# Mutations in a minibinder against a DUF1090 domain-containing protein

The target was a DUF1090 domain-containing protein from Pseudomonadota.

Target sequence: MKLLLKSSILSLCVLSFHSFAGSQCGDLSGCERKSCEIEYQIDKAKEYGNQHKVDGLTKALKEVKANCTNDGLKDKIAEKIESSEEDLAEYREDLEEAEQSGKTQKVKKYQRKIEDELEERDRLMEELAEIQ

Starting binder sequence: SDEEIMRLLRSYIEELIGVYARESTAPDREEIVGSFEAKLAAATTVPQLQALVGEILPKLEEVEAALAQ

In silico complex, binder last:
Amino acid sequence: MKLLLKSSILSLCVLSFHSFAGSQCGDLSGCERKSCEIEYQIDKAKEYGNQHKVDGLTKALKEVKANCTNDGLKDKIAEKIESSEEDLAEYREDLEEAEQSGKTQKVKKYQRKIEDELEERDRLMEELAEIQ
Amino acid sequence: SDEEIMRLLRSYIEELIGVYARESTAPDREEIVGSFEAKLAAATTVPQLQALVGEILPKLEEVEAALAQ
């Protein structure tokens, strides 16, 4: 964790990327990546003999292949980003109140919530930037 | 909508440029910042903004690497 970068809305630690884990799906984006990741989870569920999970994931894969579009996915990511920005604004207000009230444990709580939300928002922004 | 996506990407790029401008120690920092700002101002499409993110992120990786030294 880099203290110099915590005061920024964007932390440079996000540049380490939520790695694609180096999987076969790493070069894909959008709906193709989503399908690839579900297929990977199906293969893992088969390896563990979990037929309920295989059946559920197979149904999810069918729905993705039939219904997913990159434009629709970008719109949903944009909605999630806006929701994250609303949550950030609320946490920042709560942090300011906790600081003025001297409530040290609440200050730490909201600082962590802000950090976690910024990481999620940055992940969503990177995904939005990649989906053609 | 494309307008909403454009707004989000522009805001993100402004923040990335700001981080670069604040944290870079490169001797050509101001020229690079000016180039990014010019490209942001000229961009009118989602793909153009996406490409600009792809240009800025590697520069931020260079900054992170330099700070780790």
């Amino acid at each position: 964790m880099k203290l110099l970068l915590k005061s920024s809305i964007l932390s440079l630690c996000v540049l380490s990327f939520h790695s694609f884990a180096g999987s076969q799906c790493g070069d894909l984006s959008g709906c193709e990546r989503k399908s690839c990741e579900i297929e990977y989870q199906i293969d893992k569920a088969k390896e563990y003999g979990n037929q309920h999970k295989v059946d559920g994931l197979t149904k999810a894969l069918k729905e993705v292949k039939a219904n997913c579009t990159n434009d629709g996915l970008k719109d949903k990511i944009a909605e999630k980003i806006e929701s994250s920005e609303e949550d950030l604004a609320e946490y920042r207000e709560d942090l300011e109140e906790a600081e003025q009230s001297g409530k040290t444990q609440k200050v730490k709580k909201y600082q962590r919530k802000i950090e976690d939300e910024l990481e999620e928002r940055d992940r969503l922004m990177e995904e939005l930037a990649e989906i053609q | 909508s494309d307008e909403e996506i454009m707004r989000l990407l522009r805001s993100y790029i402004e923040e990335l440029i700001g981080v670069y401008a604040r944290e870079s120690t490169a001797p050509d920092r101001e020229e690079i910042v000016g180039s990014f700002e010019a490209k942001l101002a000229a961009a009118t499409t989602v793909p153009q903004l996406q490409a600009l993110v792809g240009e800025i992120l590697p520069k931020l990786e260079e900054v992170e690497a330099a700070l780790a030294q």

All structures were computer models, and the effects on binding were predicted from them rather than measured.

1. The candidate with p.Glu4Leu, p.Gln50Arg and p.Leu60Phe was predicted to bind worse than the starting sequence. Gln50, in binder helix 3, had hydrogen-bonded to the backbone of target Leu128 and Ile131, whereas arginine bonded to that of Ala129. Binder Leu4 rested on target Ala78 and Glu82, and binder Phe60 reached target Leu12, but these contacts apparently did not compensate.

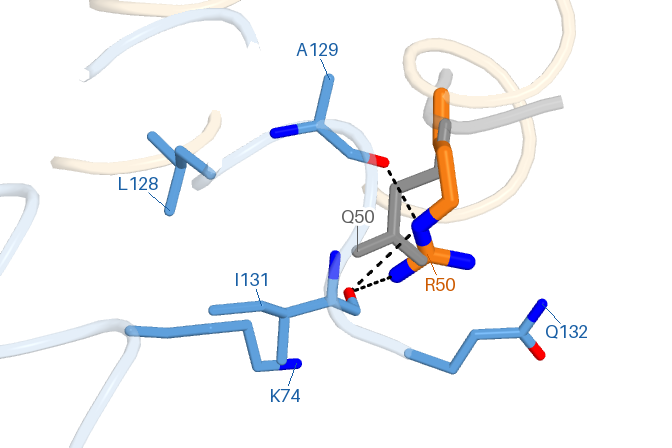
Binder p.Gln50Arg beside target Leu128, Ala129, Ile131 and Gln132, with the old side chain gray, the new one orange and target residues blue. Throughout, dashed lines are the polar contacts of just the one model drawn; the text counts only contacts that most of the models share.

2. Combining p.Val19Ile, p.Gln50Phe and p.Glu61Phe left predicted affinity about the same, and the parent sequence was kept. Binder Phe50 replaced the hydrogen bonds with packing against target Leu128 and Ala129. In a shifted pose, binder Ile19 met target Ile9, binder Phe61 met target Cys13, and binder Tyr12 bonded to target Asp122, possibly balancing the loss.

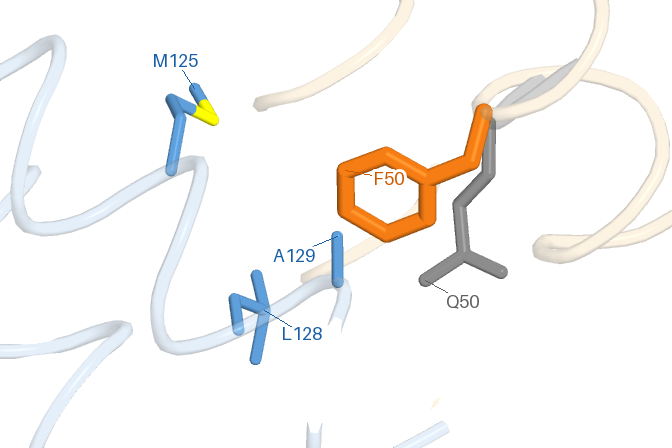
Binder p.Gln50Phe near target Met125, Leu128 and Ala129, with the old binder overlaid on the new pose.

3. Together, p.Leu9Phe, p.Val19Ile and p.Ile32Thr were predicted to improve binding, and they were carried forward. In binder helix 1, Phe9 kept leucine's contacts with target Leu128 and Ala129 and added Met125. Binder Ile19 settled against target Leu5, while binder Thr32 made no lasting contact. The larger ring may have covered the nonpolar patch more fully, although it was not tested alone.

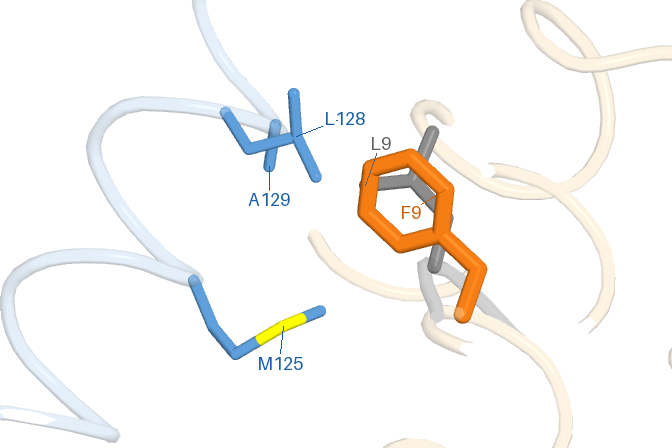
Binder p.Leu9Phe with target Met125, Leu128 and Ala129.

4. With p.Leu8Phe, p.Tyr12Glu and p.Leu57Tyr, predicted affinity was far lower than for the new parent sequence. The original residues had packed against target Ala78 and Ile81, Met125, and Leu12, respectively. The candidate could not be placed reliably, so crowding by the rings or a charge beside the methionine remained conjectures.

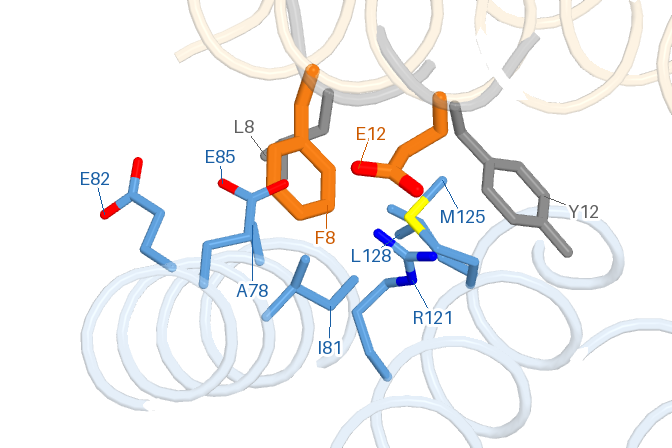
Binder p.Tyr12Glu and p.Leu8Phe, overlaid on the parent pose, near target Ala78, Ile81 and Met125.

5. The mutations p.Leu8Arg, p.Phe9Tyr and p.Tyr12Met were predicted to impair binding severely. All three altered the helix 1 face that had covered target Ala78, Ile81, Met125, Leu128 and Ala129, and no dependable binding mode emerged. A charge and a hydroxyl probably suited this hydrophobic surface poorly.

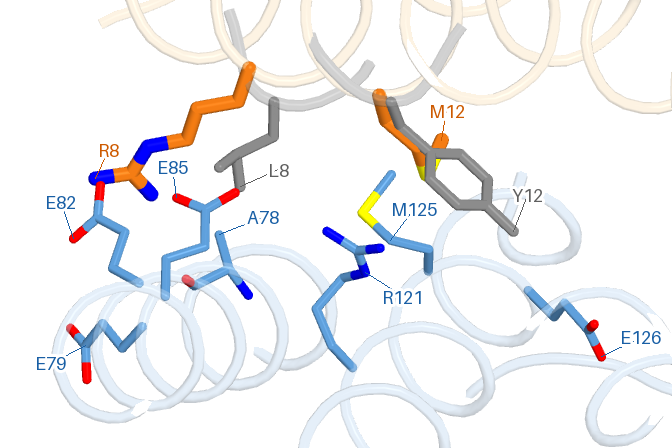
Binder p.Leu8Arg and p.Tyr12Met, overlaid on the parent pose, near target Ala78, Glu82 and Met125.

6. On its own, p.Phe9Tyr gave much lower predicted affinity. Tyrosine still touched target Met125 but lost Leu128 and Ala129, and binder Gln50 lost its bonds to the target backbone. New hydrogen bonds from binder Ser11 and Tyr12 to target Glu85 and Asp122 did not make up the difference. Since only a hydroxyl was added, the site appeared to lack room or a polar partner for it.

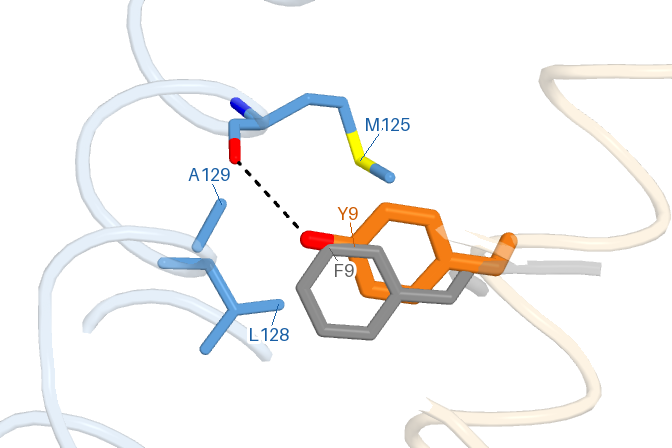
Binder p.Phe9Tyr beside target Met125, Leu128 and Ala129.

7. A candidate carrying p.Leu8Val, p.Glu64Leu and p.Leu67Gly was predicted to bind far worse. Binder Leu8 had contacted target Ala78 and Ile81, whereas the shorter valine met Ile81 and Met125. Binder position 64 lost its packing against target Ile9 and Cys13, and position 67 had no stable contact before or after. Valine and glycine favor helices less than leucine does, which may have added to the cost.

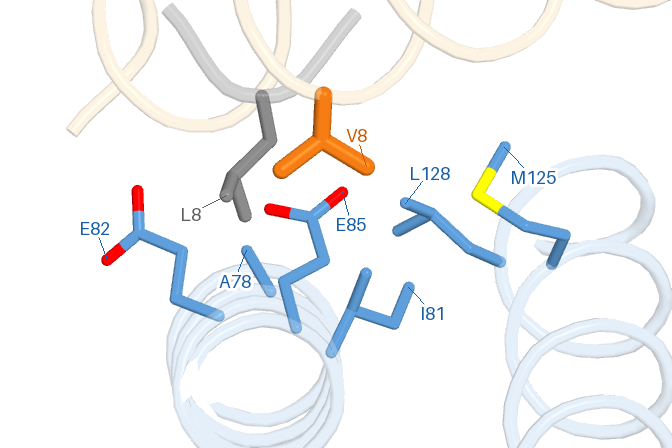
Binder p.Leu8Val among target Ala78, Ile81 and Met125.

8. Predicted affinity was far lower after p.Leu8Gly, p.Tyr12His and p.Glu15Asn. Glycine removed the side chain that had lain on target Ala78 and Ile81, histidine offered target Met125 a smaller, more polar ring, and asparagine could not keep the salt bridge to target Arg121. Any of these could have mattered, but the modelled complex was too uncertain to interpret.

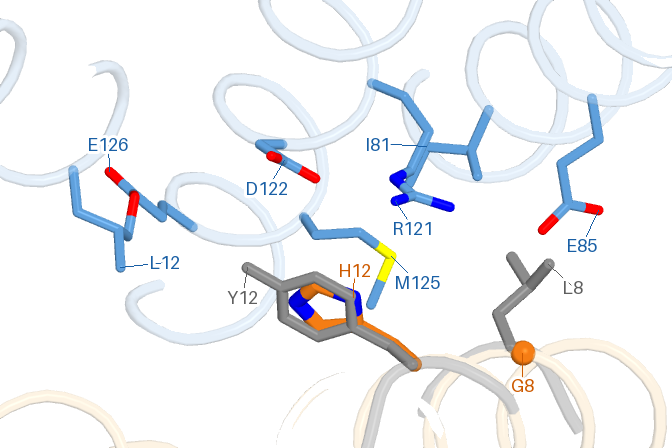
Binder p.Tyr12His and p.Leu8Gly, overlaid on the parent pose, near target Ile81, Arg121 and Met125.

9. Introducing p.Ile19Glu, p.Gln50Phe and p.Leu60Met was predicted to impair binding greatly. No trustworthy pose was found. In the parent sequence, Ile19 had packed against target Leu5, Gln50 had bonded to the target backbone, and Leu60 had only grazed target Ile9. Binder Phe50 had been tolerated in candidate 2, so the accompanying mutations or the changed parent sequence probably contributed.

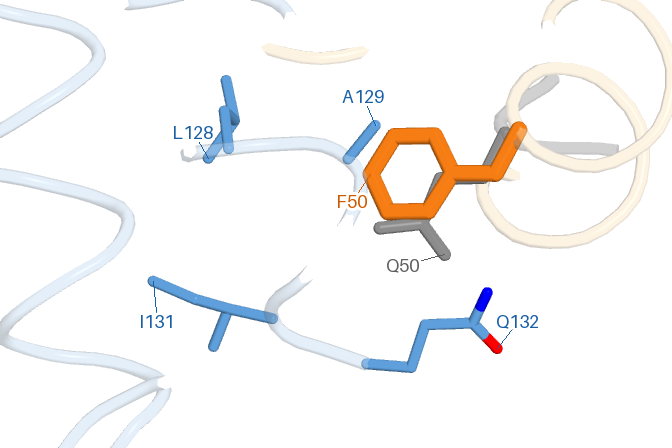
Binder p.Gln50Phe with target Leu128, Ala129, Ile131 and Gln132.

10. The candidate combining p.Ser1Glu, p.Gln50Tyr and p.Glu64Phe was predicted to bind much worse. Binder Ser1 had made a backbone hydrogen bond to target Asp75, while the two aromatic rings replaced residues that had engaged the target's C-terminal backbone and its Ile9 and Cys13. The new orientation was uncertain, leaving the cause unresolved.

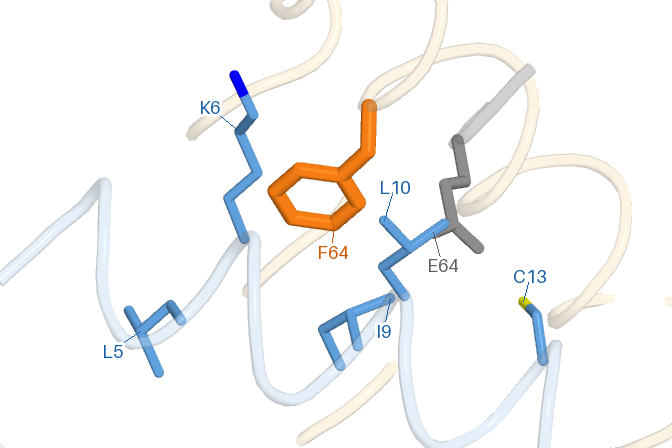
Binder p.Glu64Phe near target Ile9, Leu10 and Cys13.

11. For p.Phe9Tyr, p.Glu23Tyr and p.Leu60Trp, predicted affinity was far lower. Binder Glu23 had rested on target Leu5 and binder Leu60 had brushed target Ile9, but their bulkier replacements could not be positioned with confidence. Judging from candidate 6, the hydroxyl at binder position 9 could have been enough to explain the loss.

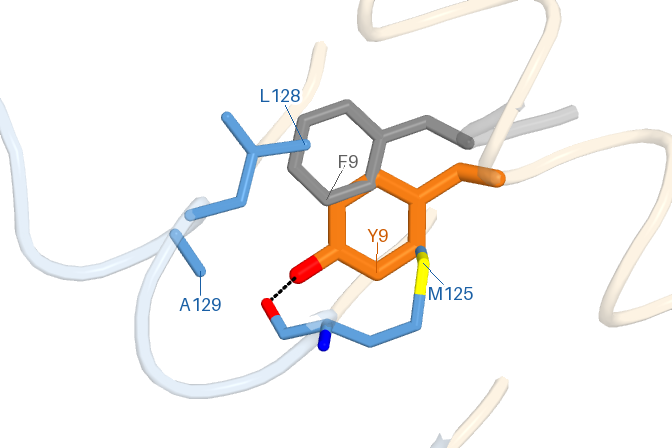
Binder p.Phe9Tyr with target Met125, Leu128 and Ala129.

12. The set p.Glu15Lys, p.Leu60Lys and p.Val63Ala left predicted binding essentially unchanged and was not retained. Binder Glu15 had paired with target Arg121. In a shifted pose, lysine sat near that like charge but formed a salt bridge with neighboring Asp122, suggesting that either charge could find a partner here. Neither helix 3 replacement made a persistent contact.

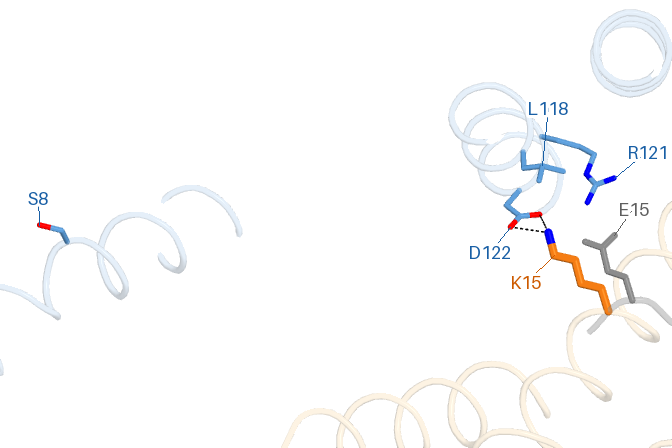
Binder p.Glu15Lys beside target Arg121 and Asp122.

13. The single mutation p.Glu4Gln was predicted to improve binding and entered the parent sequence. Glu4, early in binder helix 1, had pressed its negative charge close to target Glu82. Glutamine hydrogen-bonded to that residue and also packed against target Ala78. A neutral amide of similar size thus appeared to turn repulsion into attraction.

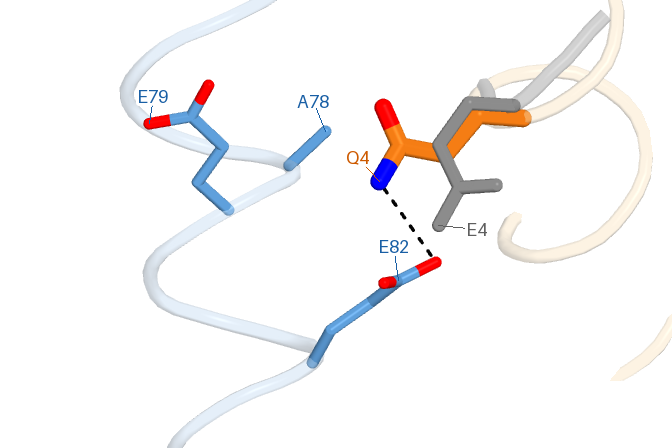
Binder p.Glu4Gln with target Ala78, Glu79 and Glu82.

14. With p.Ser1Gly, p.Glu14Pro and p.Leu16Gln, predicted affinity was higher, and all three were kept. Binder Gly1 preserved the backbone hydrogen bond to target Asp75, and neither helix 1 position contacted the target consistently before or after. Binder Ile5 regained contact with target Leu128, but the contacts did not clearly explain the gain, particularly as proline usually disrupts helices.

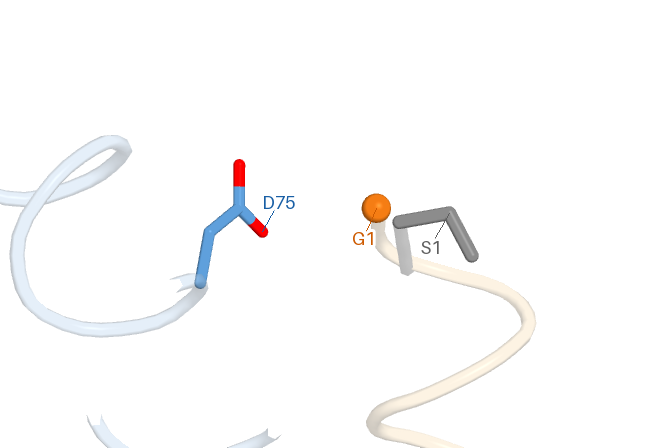
Binder p.Ser1Gly beside target Asp75.

15. Jointly, p.Leu8Trp, p.Phe9Tyr and p.Tyr12Ile were predicted to impair binding sharply. All three parent residues had converged on target Met125, and the candidate had no reliable pose. Oversized tryptophan and branched isoleucine may have disturbed this cluster, compounding the tyrosine penalty seen in candidate 6.

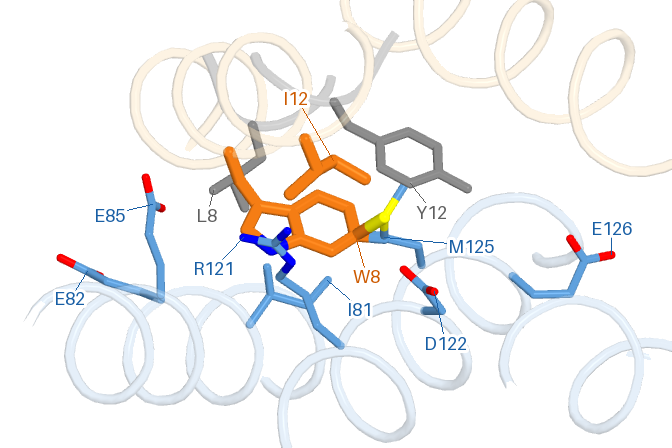
Binder p.Leu8Trp and p.Tyr12Ile near target Ile81, Arg121 and Met125.

16. The candidate bearing p.Leu8His, p.Phe9Ile and p.Gln16His was predicted to bind far worse. Binder His8 kept target Ala78 and Ile81 but exchanged Met125 for Glu82. Binder Ile9 retained only target Leu128, and binder His16 scarcely reached target Asp122. Thinner hydrophobic coverage of target Met125 and Ala129 was a plausible cause.

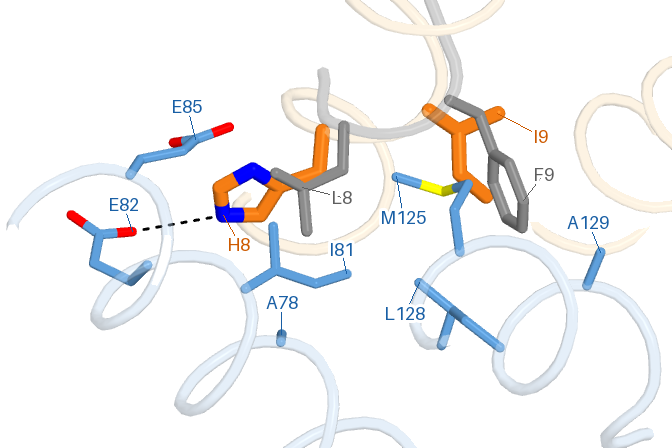
Binder p.Leu8His and p.Phe9Ile among target Ala78, Ile81, Glu82, Met125 and Leu128.

Candidate 14 was the best overall and was predicted to bind far better than the starting sequence, with a confidently modelled interface. It carried p.Ser1Gly, p.Glu4Gln, p.Leu9Phe, p.Glu14Pro, p.Leu16Gln, p.Val19Ile and p.Ile32Thr.

Final binder sequence: GDEQIMRLFRSYIPEQIGIYARESTAPDREETVGSFEAKLAAATTVPQLQALVGEILPKLEEVEAALAQ

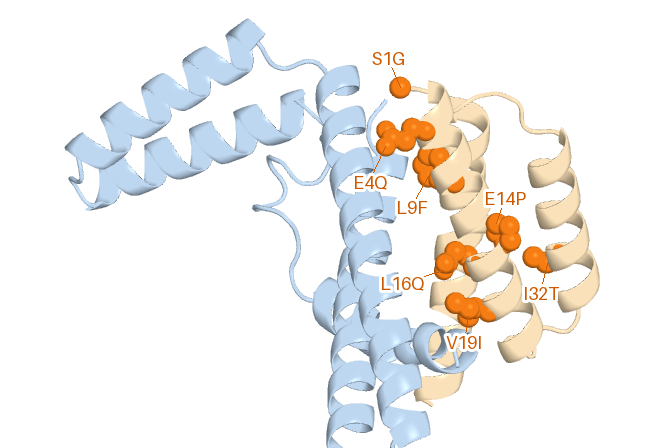
The final complex, with the target pale blue, the binder pale orange and side chains that differ from the start as orange spheres.

The predictions favored a hydrophobic face on binder helix 1, formed by Ile5, Leu8, Phe9 and Tyr12, over target Ala78, Ile81, Met125, Leu128 and Ala129. Binder position 9 did best with a plain aromatic ring, and tyrosine there was the clearest thing to avoid. Every candidate that replaced binder Leu8 or Tyr12 had far lower predicted affinity, although neither was changed alone.

Around this core, the predictions favored a neutral hydrogen-bonding residue over an acid at binder position 4, facing target Glu82. Binder Arg7 and Glu15 formed salt bridges with target Glu82 and Arg121, respectively, though position 15 tolerated lysine in one combination. On helix 3, the predictions supported keeping binder Gln50, whose amide bonded to the target's C-terminal backbone, since no candidate that replaced it was predicted to bind better.